Student: A helical valine, next in sequence to a cysteine, stands out in this site on a bacterial HIT domain-containing protein.

The target is: MDFLFTPWRRQYVVEGARETGCVFCRLAEQPDDQLLAGEHWYLALNAYPYCSGGVMLISRTHKSWLGELPAAALAELTPLLARVEAALRRAYRPEGMNLGINFGVAGGAGIPGHLHVHLLPRWGGDTNFMTTVGGLRIVPEDPAESFARLAAALAADATA

The starting minibinder, 81 residues long, is: SLFDDLMSDGLISEAVAMPSKEGGIDILILARFDDKNIFLRARVPKDGPSAITVEPEDPDDTISEELKQKIKDAIEEVLNQ

How do they meet?

Tutor: That valine, target Val23, lies against side chains from the binder's strands. All structures and outcomes here come from computation, with nothing measured in a laboratory.

Student: What does Pro19Ala, in the binder's first strand, do?

Tutor: Computed binding stays about level, so the start remains our baseline, the best design so far. Alanine keeps proline's contacts with target Leu45, Pro143 and Phe147. The binder shifts, bringing both its Asp26 and Arg41 near target Asp33, where repulsion and a salt bridge may offset each other.

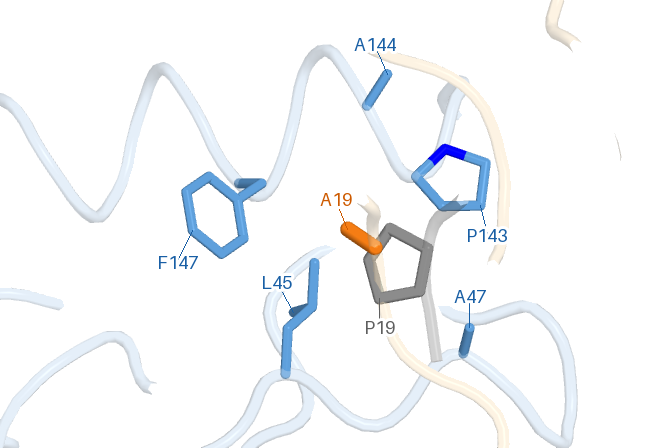
Pro19Ala near target Leu45, Pro143 and Phe147, with the old side chain gray, the new one orange and target residues blue. Each close-up shows one of several predicted models, with close polar atoms joined by dashes; some don't hold up in repeat predictions, and the text doesn't count them.

Student: And Glu14Arg+Arg32Phe, in the first and second strands?

Tutor: This mutant scores far below the baseline. Binder Glu14 originally touches target Val23 and Ile111 and hydrogen-bonds to the Val23 backbone, while binder Arg32 has no lasting partner. The mutant cannot be placed reliably, and neither mutation can be blamed alone.

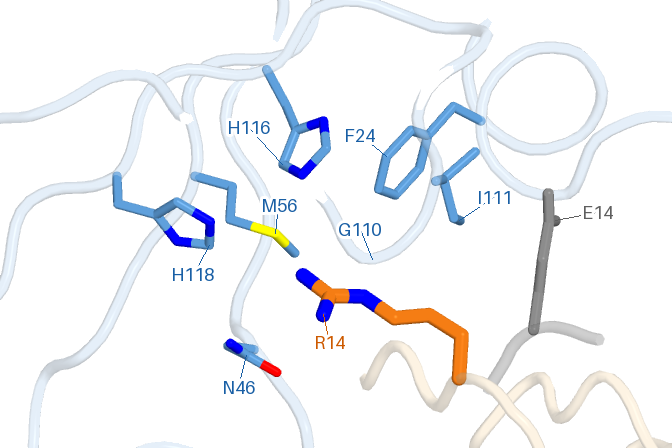
Glu14Arg among target Phe24, Ile111 and His116.

Student: What about Ile29Leu in the second strand?

Tutor: The predicted effect is neutral, and the baseline stays. Either isomer only grazes target Val23, which may be why the swap matters little despite a shift in pose.

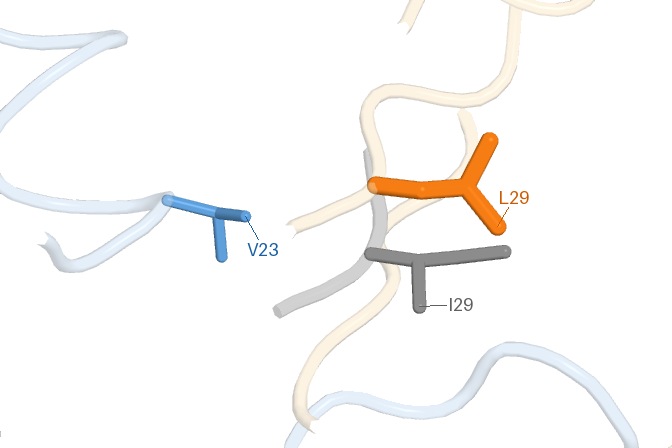
Ile29Leu beside target Val23.

Student: How does Val16Ile fare in the first strand?

Tutor: Computed binding goes up, and this becomes the baseline. Valine rests against target Val23 and Phe24; isoleucine, one carbon larger, also reaches Leu27 and Met56, probably filling that hydrophobic patch more fully. The binder also moves, settling its Phe3 against target Phe5, Pro7 and Trp8.

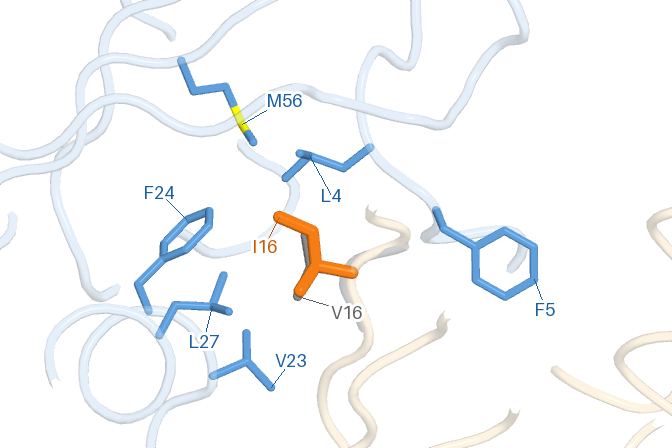
Val16Ile with target Val23, Phe24, Leu27 and Met56.

Student: What if Asp26Asn removes a charge from the second strand?

Tutor: That mutant is inferior by the score. Neither side chain contacts the target consistently. Binder Phe3 loses its new packing, but nothing local explains why.

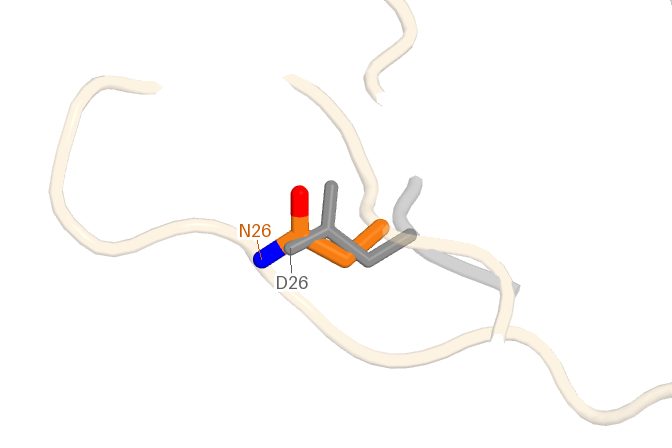
Asp26Asn, with no target residue near enough to draw.

Student: And Met18Ala+Pro19Ala, neighbors in the first strand?

Tutor: The predicted effect is strongly negative. In the baseline, binder Met18 touches target Leu27 and Asp33, and binder Pro19 touches target Leu45, Pro143 and Phe147. With both trimmed, no dependable arrangement emerges, perhaps because too much packing surface is gone.

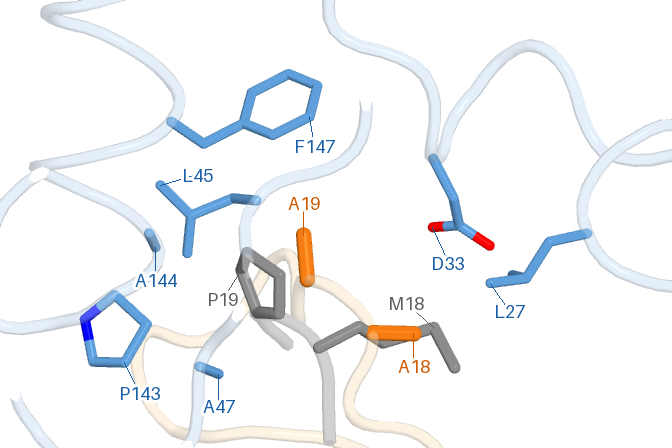
Met18Ala+Pro19Ala laid onto the earlier pose, near target Leu27, Asp33, Leu45 and Phe147.

Student: What about Pro19Ala+Lys21Arg, which also alters the adjoining loop?

Tutor: It scores below the baseline. Alanine keeps proline's partners. Lysine's salt bridge to target Asp32 gives way to an arginine hydrogen bond with that residue's backbone, plus packing on Asp32 and Phe147. In the shifted pose, binder Asp26 approaches the like-charged target Asp33, and binder Phe3 loses its contacts.

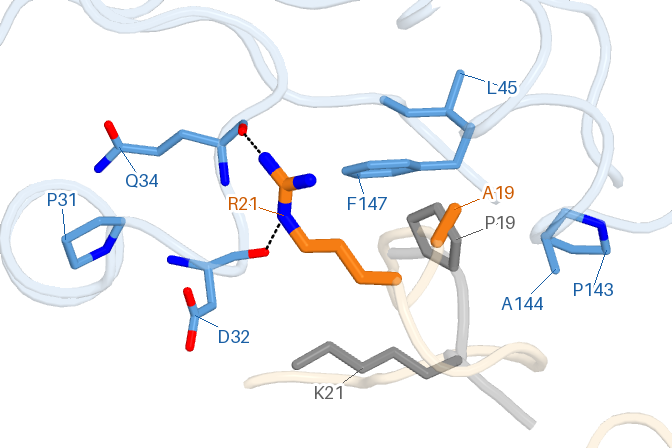
Pro19Ala+Lys21Arg near target Asp32, Leu45, Pro143 and Phe147.

Student: And Pro19Ala alone, now that the binder carries Ile16?

Tutor: Computed binding goes down. The local partners are again unchanged, but the binder moves: its Asp26 nears target Asp33, and its Phe3 and Asp4 leave target Trp8. A mutation tolerated in one background can be costly in another.

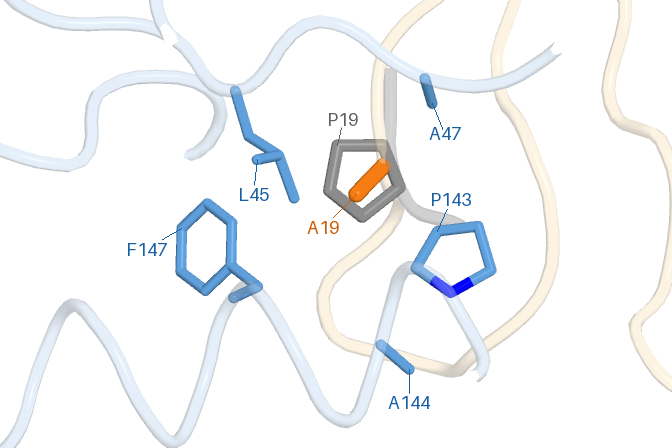
Pro19Ala with target Leu45, Ala47, Pro143 and Phe147.

Student: What does Ile27Val do in the second strand?

Tutor: Its predicted effect is negative. Isoleucine reaches target Phe5, whereas the shorter valine finds no steady partner. Binder Phe3 also leaves target Phe5, Pro7 and Trp8, so the extra carbon may help support that patch.

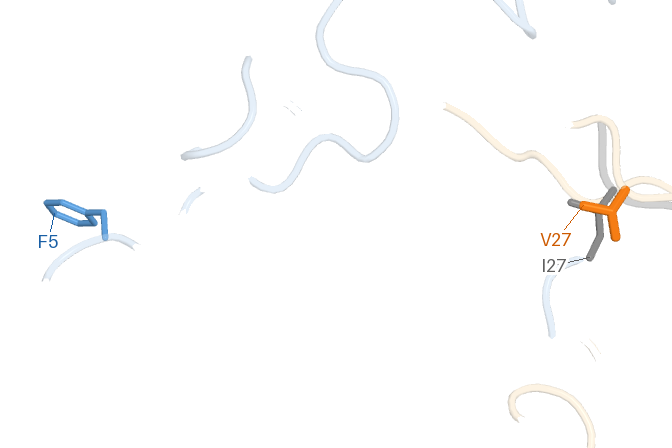
Ile27Val beside target Phe5.

Student: How about Phe39Trp in the third strand?

Tutor: Computed binding goes down sharply. Phenylalanine lies against target Gly21, Cys22, Val23 and Arg26, while with tryptophan the binder's placement becomes uncertain. The larger ring may not fit so close to the target backbone.

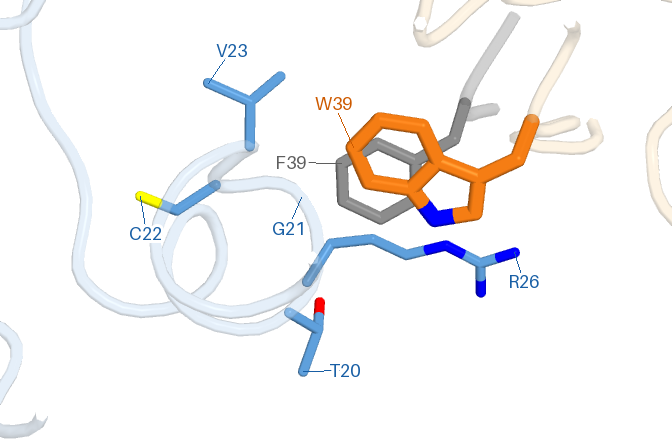
Phe39Trp near target Gly21, Cys22, Val23 and Arg26.

Student: And Phe3Glu+Leu79Trp, one in each binder helix?

Tutor: It scores about level with the baseline and is not kept. Binder position 3 trades target Phe5, Pro7 and Trp8 for Gly110, and position 79 moves from target Tyr50 to Tyr48. Binder Leu2 and Asp5 also engage Tyr48 in the new pose, so gains may balance losses.

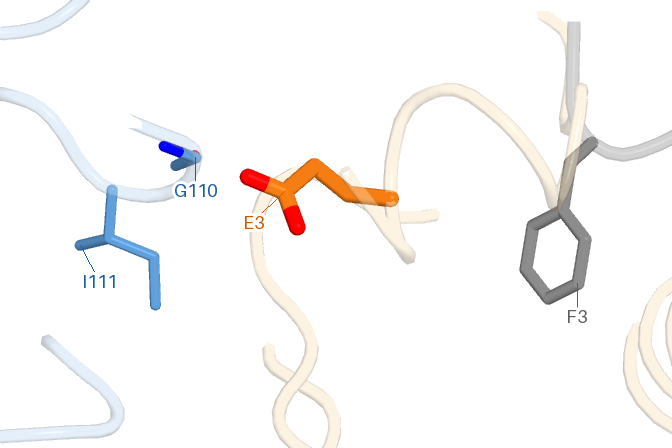
Phe3Glu near target Gly110 and Ile111, with the old binder laid onto the new pose.

Student: What about Leu30His+Phe39Val, in the second and third strands?

Tutor: This mutant is far superior by the score and becomes the baseline. Leucine touches only target Gly21, but histidine hydrogen-bonds to the backbone of Gly21 and Val23 and lies against Cys22, Val23 and Ile111. Binder Val39 keeps phenylalanine's partners with less bulk, and the binder's first helix moves over to target Tyr48. Histidine can both donate and accept hydrogen bonds, which suits exposed backbone, and valine may make room for it, though their contributions cannot be separated.

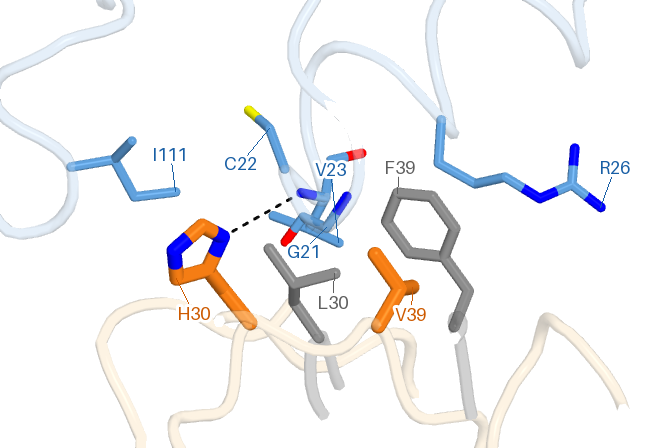
Leu30His+Phe39Val with target Gly21, Cys22, Val23, Arg26 and Ile111.

Student: What happens with Ala15Tyr in the first strand?

Tutor: It scores far below the baseline. Alanine forms a backbone-to-backbone hydrogen bond with target Ala47. Tyrosine touches target Tyr48 but loses that bond, and binder Glu14 loses its hydrogen bond to target His116. The ring probably pushes the strand out of place.

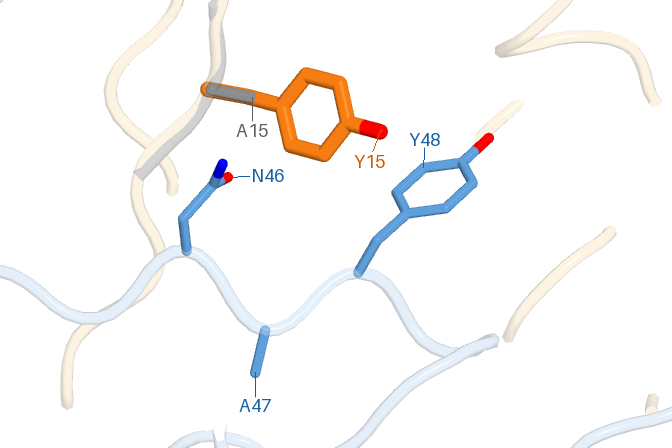
Ala15Tyr beside target Asn46, Ala47 and Tyr48.

Student: And His30Leu+Val39Tyr?

Tutor: The predicted effect is large and negative. Leucine again touches only target Gly21, and its side chain cannot make histidine's hydrogen bonds. Tyrosine bonds to the backbone of target Cys22 but loses Val23, and the binder's first helix leaves target Tyr48. This fits a preference for a polar residue beside a compact one.

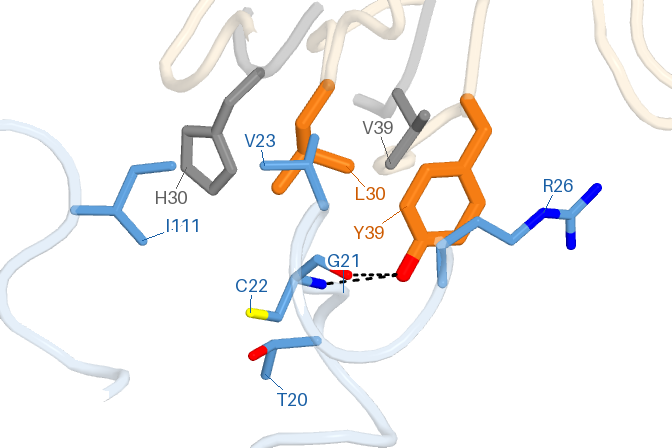
His30Leu+Val39Tyr near target Gly21, Cys22, Val23 and Arg26.

Student: What if Leu28His+His30Ser moves the histidine along the second strand?

Tutor: Computed binding goes down steeply. Binder Leu28 normally covers target Val23 and Leu27, beside the backbone bonds made by binder His30, but the mutant has no trustworthy pose. Histidine may be too polar for leucine's spot, or serine too short to reach the backbone.

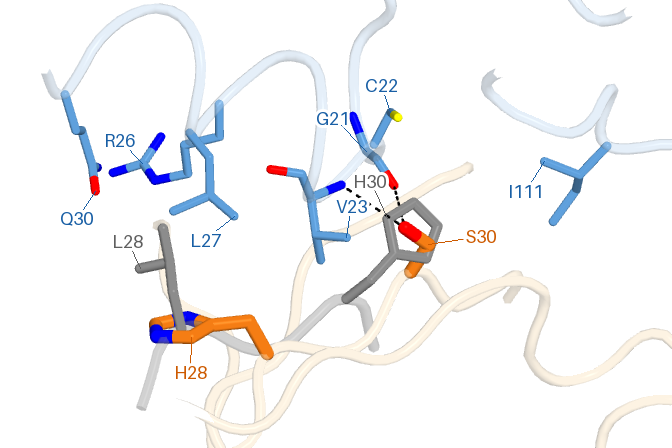
Leu28His+His30Ser with target Gly21, Val23, Leu27 and Ile111.

Student: How does Ala15Val+His30Leu fare?

Tutor: It is far inferior by the score. Both original residues hydrogen-bond to target backbone, alanine at Ala47 and histidine at Gly21 and Val23. The mutant's position is too uncertain to read new contacts, though it may disturb both anchors.

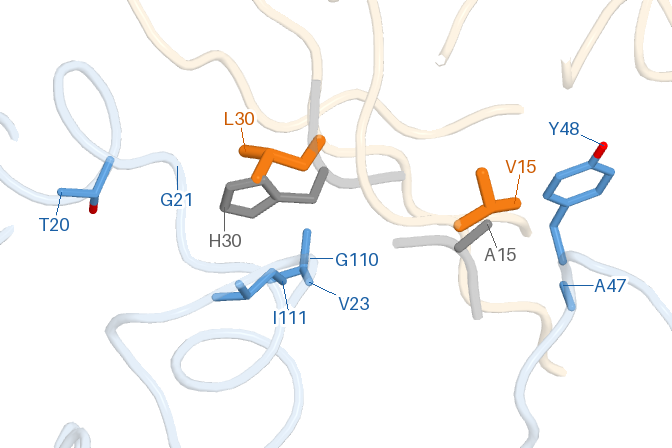
Ala15Val+His30Leu near target Gly21, Val23, Ala47 and Tyr48.

Student: What about Ile25Glu in the second strand?

Tutor: This one scores below the baseline. Isoleucine rests on target Asp142 and Pro143. Glutamate touches Pro143 and Ala144 but brings a negative charge close to Asp142, so repulsion is the likely cost.

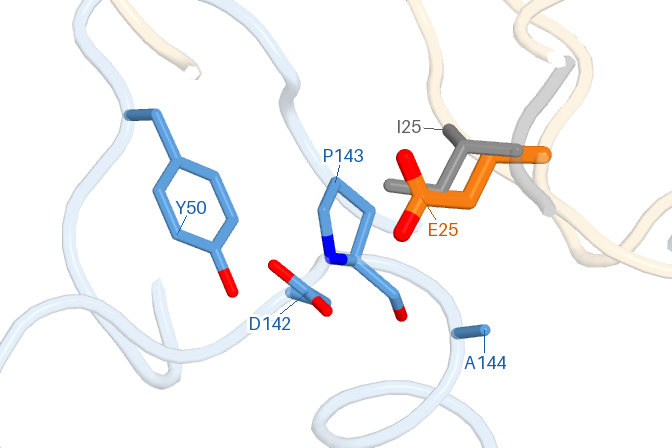
Ile25Glu beside target Asp142, Pro143 and Ala144.

Student: And Ala15Val+Glu57Leu, in the first strand and a loop?

Tutor: The predicted effect is strongly negative. Valine keeps the backbone bond to target Ala47 and adds packing on Ala47 and Tyr48. Leucine still touches target Arg26 but forfeits glutamate's salt bridge. That loss is a plausible cause, although valine's bulk may contribute.

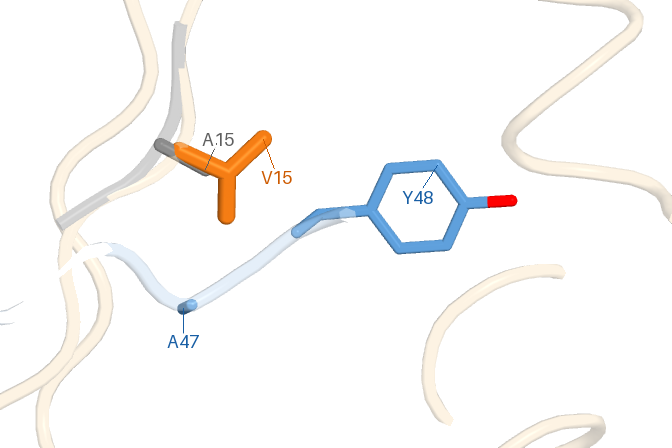
Ala15Val beside target Ala47 and Tyr48.

Student: Which design comes out best overall?

Tutor: The one carrying Val16Ile+Leu30His+Phe39Val, which scores far above the start and has a confidently predicted interface.

Its sequence is: SLFDDLMSDGLISEAIAMPSKEGGIDILIHARFDDKNIVLRARVPKDGPSAITVEPEDPDDTISEELKQKIKDAIEEVLNQ

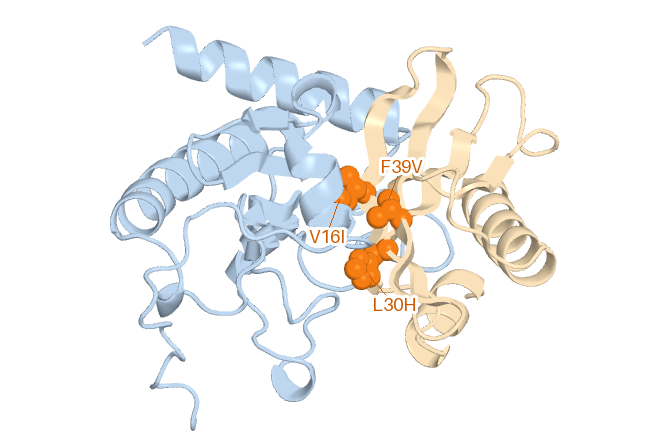
The whole final complex, with the target pale blue, the binder pale orange and side chains that differ from the start as orange spheres.

Student: So what does this target want from a binder?

Tutor: The predictions favor hydrophobic cover around target Val23, Phe24 and Leu27, supplied by binder Ile16 and Leu28. Alongside, they favor binder His30 bonding to the backbone of target Gly21 and Val23, paired with a compact Val39. The binder's first strand pairs through Ala15 and Ala17 with the backbone of target Ala47 and Leu45, while its helices lean on target Tyr48 and Tyr50.

On the binder, the predictions also favor keeping position 15 small, proline at 19 and a nonpolar side chain at 25. Glu14 near target His116 and Glu57 opposite target Arg26 look worth retaining, though that evidence comes from paired mutations. They argue against tyrosine at binder position 15, tryptophan at 39, and negative charge facing target Asp142.